# Fitting a Minibinder to a Thioredoxin Family Protein

A tryptophan on a loop marked this site, with two cysteines and two aspartates for company. The target was a thioredoxin family protein from Chloroflexota, and the binder a helical miniprotein of 67 residues. All structures and binding outcomes here came from a predictive model, and none was measured.

Target: MEIQLLYFEDCPSWQNALSNLRTVLKEIDLNIEINLREVKSDKEAQETKFLGSPSFQLNGQDFWHEERQSYWMNCRVYITPEGLKGWPTIEILRQKLVELITDKENIK

Starting binder: GLMTEEEFERQVDFDKAQLPKNATLEDVEAVLEIVYAWVMKRGSVLSEEEIERRLEKRREEWKRANQ

Backbone model:
């Protein structure tokens, strides 16, 4: 099981996203290394199906998978109870991670 | 490298899929601030004055379309 955080270097939000992801992994007692993946071009965004910086992927699929006609280097916004943010809140991440981990364990 | 004019316009011409159906002006301001922070950190072929002018234009266009 591999978790990647995809970002571009000058994204203002990716460090907040990383901090929140680390908090959630610690809370649910998962000792999984987070692999940071810098996306450097629109071509790389296309290859990784990058939905904007920052993004989170489990085994290469975005946590909130969305199929697009094209992919490019964009900022990503997340809908939160506190309004639109450049990163998901701890509660949003926790709920999605628990869901994804439960689904993976139920896949045989 | 520097953000090109095309790359910048792509960021401020965000489609409806990034904004909720009931987006407020506060939501728009949050998105534009994220874009501004990125452009200033990366650097751009556009001057800071021109970037600020285009962000304000986009804000006003949204307000006009959603009043």
């Amino acid at each position: 099981m591999e978790i990647q955080l995809l970002y571009f270097e000058d994204c203002p939000s990716w460090q907040n996203a990383l901090s929140n992801l680390r908090t959630v992994l610690k809370e649910i007692d998962l000792n999984i290394e987070i692999n940071l993946r810098e996306v450097k071009s629109d071509k790389e965004a296309q290859e990784t199906k990058f939905l904007g910086s920052p993004s989170f992927q489990l085994n290469g699929q975005d946590f909130w998978h969305e199929e697009r006609q094209s992919y490019w280097m964009n900022c990503r916004v997340y809908i939160t109870p506190e309004g639109l943010k450049g990163w998901p809140t701890i509660e949003i991440l926790r709920q999605k991670l628990v869901e994804l981990i439960t689904d993976k364990e139920n896949i045989k | 490298g520097l953000m090109t004019e095309e790359e910048f316009e792509r960021q401020v011409d965000f489609d409806k899929a990034q904004l909720p159906k009931n987006a407020t002006l506060e939501d728009v301001e949050a998105v534009l601030e994220i874009v501004y922070a990125w452009v200033m950190k990366r650097g751009s072929v556009l001057s800071e004055e021109e970037i600020e002018r285009r962000l304000e234009k986009r804000r006003e266009e949204w307000k006009r379309a959603n009043q």

The binder's first helix met target Asp42 and the loop bearing Trp72. Its second stretched from target Leu84 to Asp10. Each candidate was made from the incumbent, the best design so far.

## 1. K41N

Binder Lys41, in helix 2, rested against target Asp10. K41N was predicted to enhance affinity and was carried forward. Asparagine kept the contact and added a hydrogen bond to Asp10's backbone, probably anchoring the helix better than flexible lysine had.

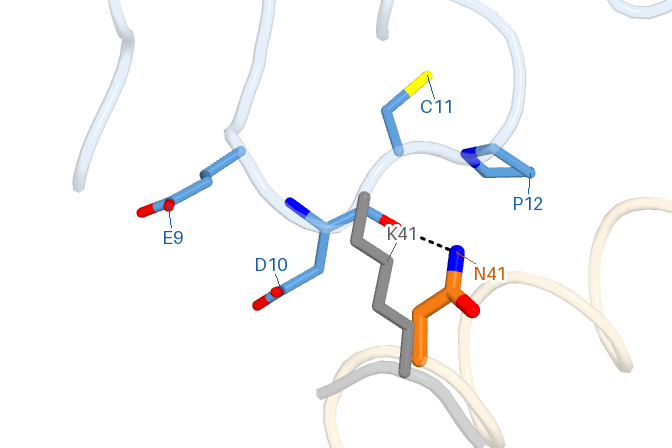
K41N, with the old side chain gray, the new one orange, and target Glu9 through Pro12 blue. Here and below, any dashes link polar atoms that lie close in one sampled model; the text counts only contacts that most of the models share.

## 2. K16S+A30G+I34R+A37P

Binder Lys16 had no steady partner, while Ala30 touched target Leu84, Ile34 met Cys75, Lys85 and Gly86, and Ala37 met Pro12. According to the model, these mutations greatly decreased binding. No reliable pose emerged, perhaps because glycine and proline destabilized helix 2.

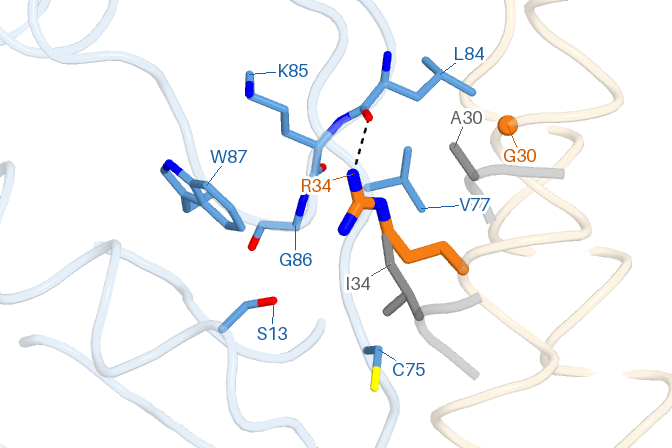
I34R+A30G near target Cys75 and Leu84.

## 3. Q11Y+Q18L+A30V+I34Q

Besides Ala30 and Ile34, this candidate replaced binder Gln11, against target Asn74, and Gln18, hydrogen-bonded to target Val77's backbone. In simulations, it bound far less favorably than the incumbent. Its placement was uncertain, but leucine's inability to make that bond may have contributed.

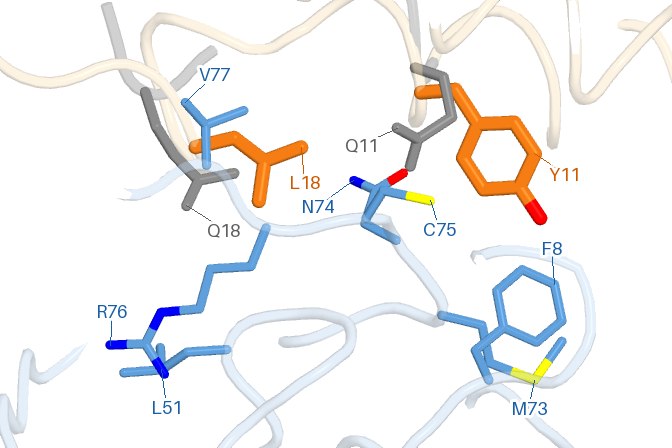
Q18L+Q11Y near target Asn74 and Val77.

## 4. Q11H

Binder Gln11, beside target Asn74, now changed alone. With Q11H in place, the modelled binder appeared to underperform the incumbent. Histidine gained a hydrogen bond to Asn74, possibly outweighed by lost packing between binder Gln18 and target Val77, and binder Ile34 and target Lys85.

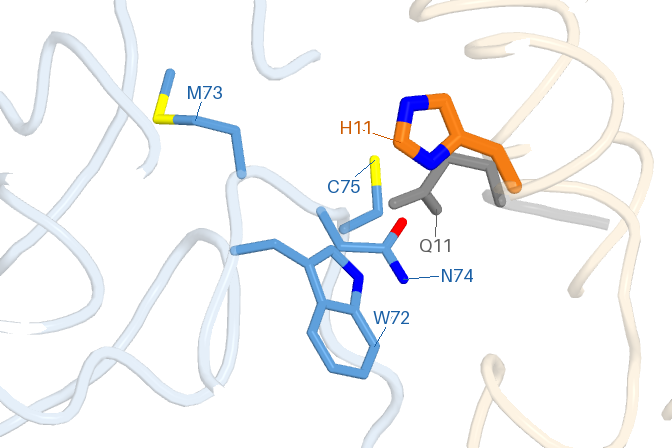
Q11H beside target Trp72 and Asn74.

## 5. R10E+Q11D+A37K+R42P

Binder Arg10 formed a salt bridge with target Asp42, while Gln11, Ala37 and Arg42 touched target Asn74, Pro12 and Asp10, respectively. The combination was predicted to reduce affinity sharply and gave no trustworthy pose. Charge repulsion and a helix-breaking proline were plausible causes.

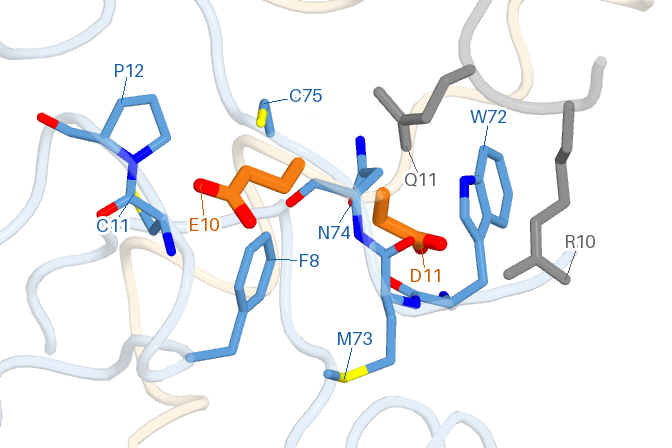
Q11D+R10E laid onto the earlier pose, near target Trp72 and Asn74.

## 6. K16Y+D27N+A37L+R42Y

Binder Lys16 lacked a steady contact, whereas Asp27, Ala37 and Arg42 met target Leu84, Pro12 and Asp10. According to the model, binding fell steeply. With no dependable structure, the loss could not be traced to one mutation.

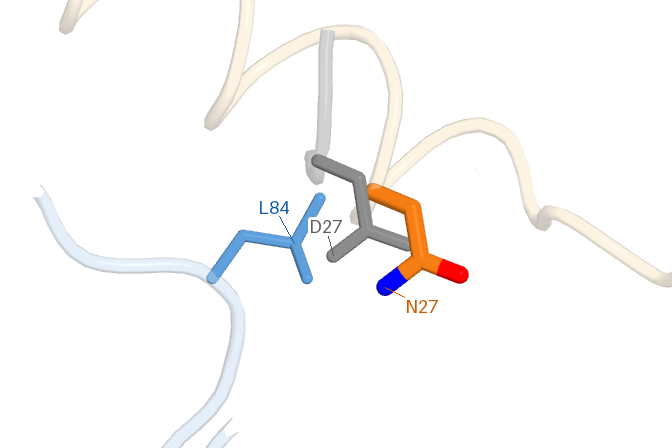
D27N beside target Leu84.

## 7. D15I

Binder Asp15, in helix 1, made no lasting contact with the target. The simulated D15I variant bound far less favorably than the incumbent and could not be placed reliably. The contacts did not explain why.

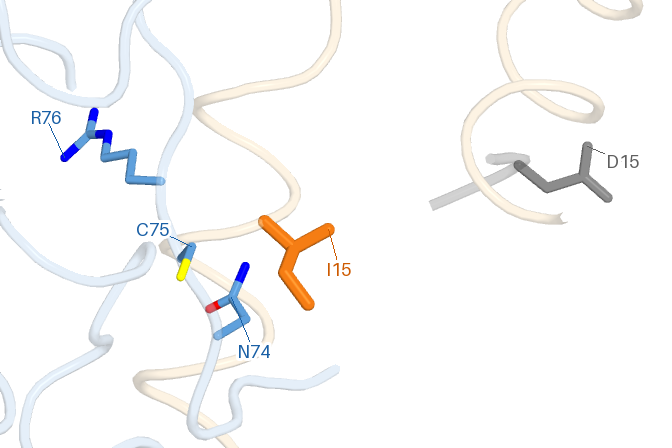
D15I laid onto the earlier pose, near target Asn74, Cys75 and Arg76.

## 8. R10M+Q11S+A30S+N41D

The four outgoing binder residues engaged target Asp42, Asn74, Leu84 and Asp10, in that order. With these mutations, the binder appeared to fall far behind the incumbent in predicted binding. Its pose was unresolved, and losing a positive charge while adding a negative one probably suited the target's aspartates poorly.

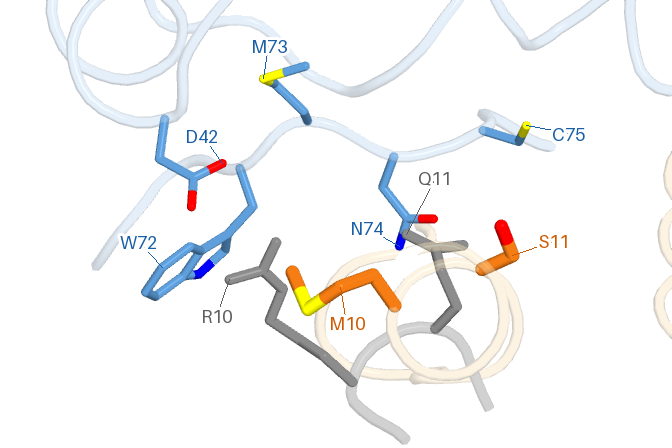
R10M+Q11S near target Asp42, Trp72 and Asn74.

## 9. A37E+W38M+N41R+R53Q

Binder Trp38 lay against target Phe8, Asp10, Asn74 and Cys75. Binder Ala37 and Asn41 met target Pro12 and Asp10, while Arg53, in helix 3, had no steady partner. The mutations were predicted to reduce affinity greatly.

Methionine kept much of the packing, but glutamate only grazed Pro12, and arginine lacked asparagine's backbone bond. Binder Arg10 also lost its salt bridge. Those missing polar links likely mattered.

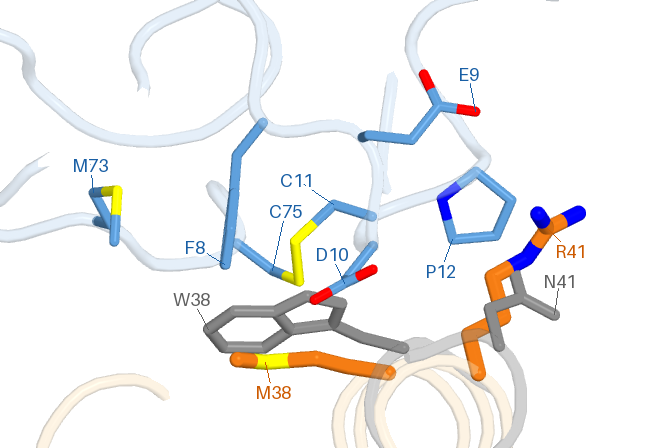
W38M+N41R near target Phe8, Asp10 and Cys75.

## 10. R10M

Binder Arg10 both paired with target Asp42 and leaned on target Trp72. According to the model, R10M alone decreased binding drastically. Methionine still touched Trp72 but could form no salt bridge, suggesting that packing could not substitute for charge.

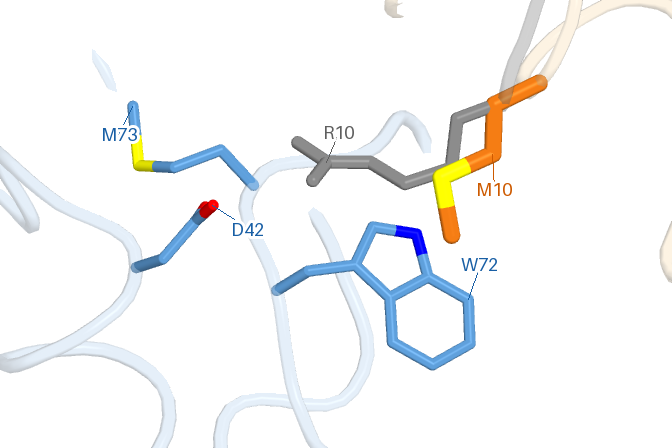
R10M beside target Asp42 and Trp72.

## 11. N41D

Binder Asn41 held the backbone of target Asp10. In simulations, N41D bound far less favorably than the incumbent, with no credible pose. Aspartate resembles asparagine in shape, so the likely trouble was a missing hydrogen-bond donor and repulsion from Asp10.

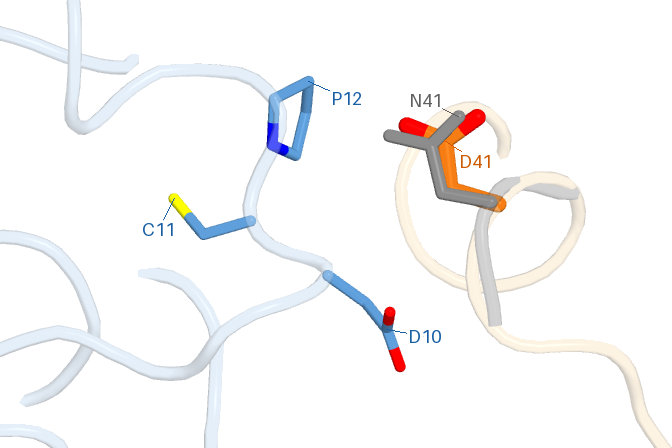
N41D beside target Asp10, Cys11 and Pro12.

## 12. Q11L+Q18F+W38N+R42Y

The binder's two glutamines contacted target Asn74, Arg76 and Val77, while its Trp38 and Arg42 shared target Asp10. With these replaced, the modelled binder appeared to trail the incumbent badly. It found no clear placement, perhaps through losing Gln18's hydrogen bond and Trp38's nonpolar surface together.

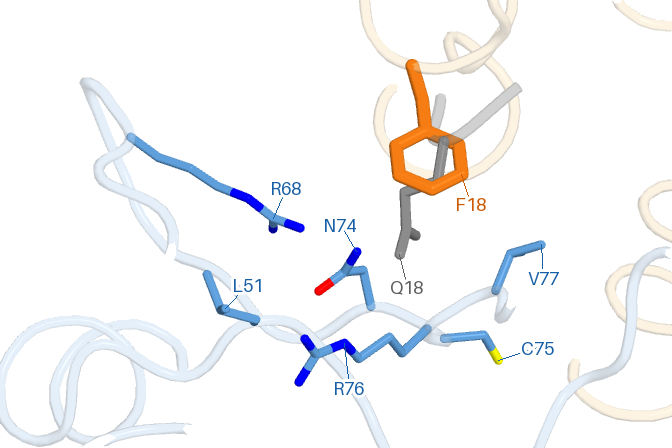
Q18F laid onto the earlier pose, near target Arg76 and Val77.

## 13. R42Y

Binder Arg42 sat against target Asp10. R42Y was predicted to reduce affinity severely. Tyrosine retained the contact and binder Gln11 gained a bond to target Met73's backbone, but binder Trp38 lost touch with Asp10. Positive charge near that aspartate may have helped even without a salt bridge.

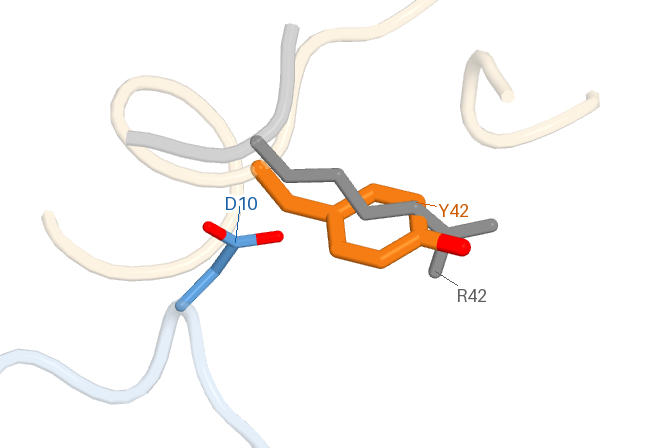
R42Y beside target Asp10.

## 14. Q11Y+Q18D+L19W+N41G

Binder Gln11 touched target Asn74, loop residue Leu19 brushed target Leu84, and Gln18 and Asn41 both bonded to the target's backbone. According to the model, the mutations decreased binding enormously. The pose was unreliable, possibly because both anchoring amides were gone.

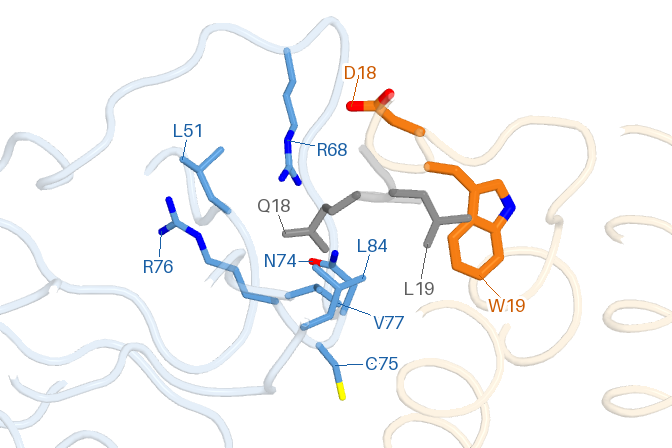
Q18D+L19W laid onto the earlier pose, near target Val77 and Leu84.

## 15. R10F+D27L+I34E+N41D

The original binder residues met target Asp42, Leu84, Cys75 and Asp10, respectively. In simulations, this candidate bound far less favorably than the incumbent and had no convincing pose. Removing Arg10 and introducing Asp41 had each been costly alone, so both were suspects.

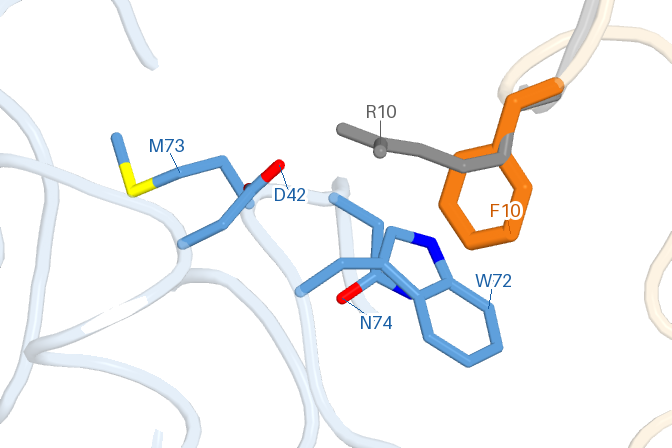
R10F laid onto the earlier pose, near target Asp42 and Trp72.

## 16. Q11H+F14G+A37L+W38L

Binder Gln11 touched target Asn74, and Phe14 had no steady partner. Binder Ala37 met target Pro12, and Trp38 covered the patch around target Phe8 and Cys75. With these mutations, the modelled binder appeared to outbind the incumbent by a wide margin, and all four were carried forward.

Binder His11 now lay against target Trp72, which Gly14 just brushed. Leu37 met target Pro12, and Leu38 retained target Phe8, Asp10 and Cys75. Removing two bulky rings may have let the helices seat better. No mutation could take individual credit, and Q11H alone had been unfavorable.

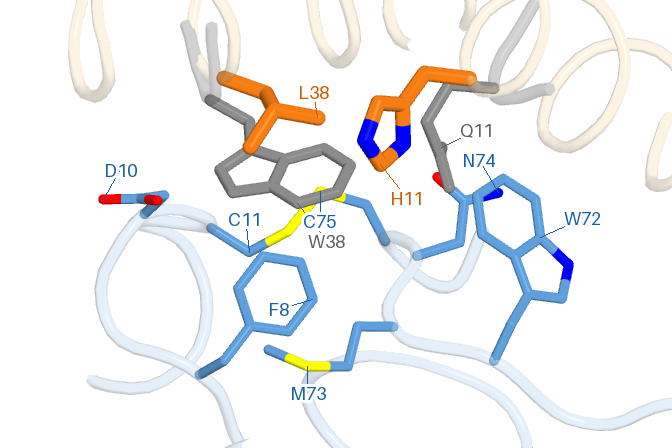
W38L+Q11H near target Phe8, Trp72 and Cys75.

## 17. D15I+T24S+V28F+Y36F

Binder Asp15 now grazed target Cys75 and Val77, while the other three positions had no steady contacts. The combination was predicted to enhance affinity and became the incumbent.

Binder Ile15 nestled against target Asn74 and Cys75, and His11 gained a backbone hydrogen bond to Asn74, although binder Pro20 and Val31 lost target Leu84 and Val77, respectively. D15I had fared badly alone, so the newly trimmed interface or its companion mutations may have accommodated it.

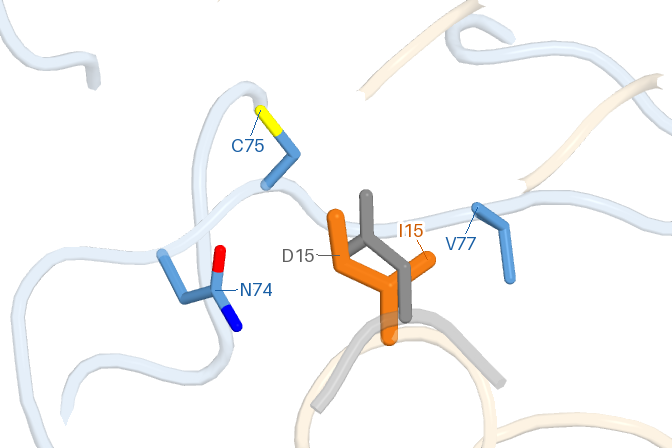
D15I beside target Asn74, Cys75 and Val77.

## 18. R10Y+H11N+I15T+D27E

Binder Arg10 paired with target Asp42, His11 and Ile15 lined the target's Trp72 loop, and Asp27 touched target Leu84. According to the model, these mutations greatly decreased binding. No firm pose remained, and removing the salt bridge was a likely contributor.

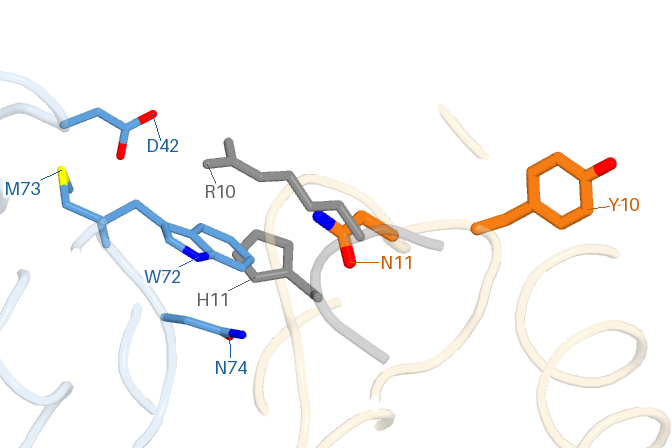
R10Y+H11N laid onto the earlier pose, near target Asp42, Trp72 and Asn74.

## 19. I15H+I34Y+L38H+R42H

Binder Ile15, Ile34 and Leu38 converged on target Cys75, while Arg42 met target Asp10. The simulated variant bound far less favorably than the incumbent and could not be positioned with confidence. Three larger, more polar rings may have crowded the cysteine.

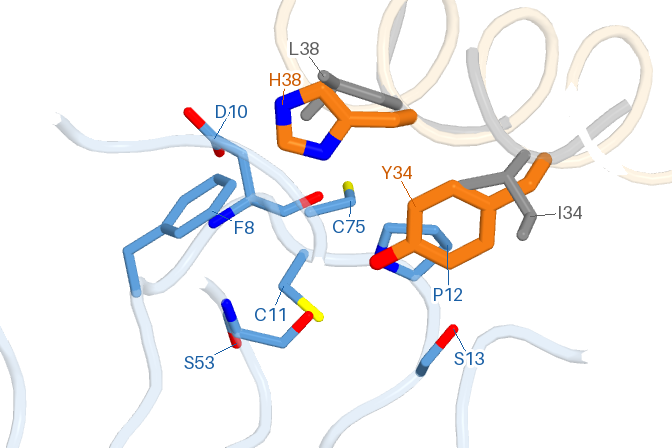
I34Y+L38H laid onto the earlier pose, near target Phe8, Asp10 and Cys75.

## What the target wanted

The best design was candidate 17, carrying Q11H+F14G+D15I+T24S+V28F+Y36F+A37L+W38L+K41N. It was predicted to bind far better than the start, with a confidently modelled interface.

Final binder: GLMTEEEFERHVDGIKAQLPKNASLEDFEAVLEIVFLLVMNRGSVLSEEEIERRLEKRREEWKRANQ

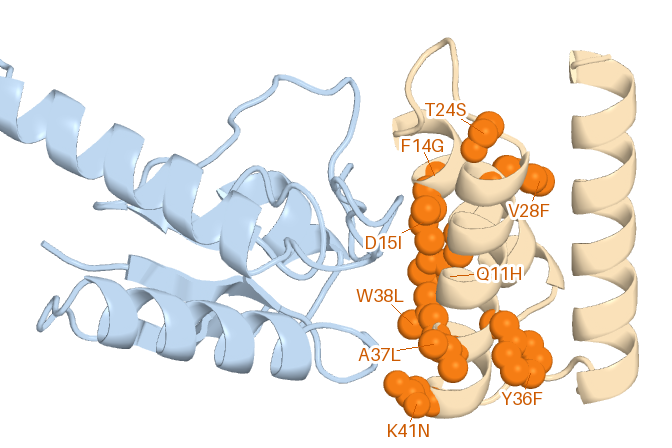
The final complex, with the target pale blue, the binder pale orange, and side chains that differ from the start as orange spheres.

The predictions favored arginines at binder positions 10 and 42, facing target Asp42 and Asp10, and a neutral asparagine at 41 to bond with Asp10's backbone. Single mutations supported all three choices.

Less directly, they favored aliphatic side chains at binder positions 15, 34 and 38 around target Cys75, leucine at 37 against target Pro12, and glutamine at 18 reaching the backbone of target Cys75 and Val77. Binder Asp27, Ala30 and Val31 covered target Leu84. Binder His11 and Ile15 were favored only alongside other changes, including smaller residues at 14 and 38.

The predictions argued against removing either arginine or placing an acid at 41 and, more tentatively, against helical prolines or polar replacements around target Cys75.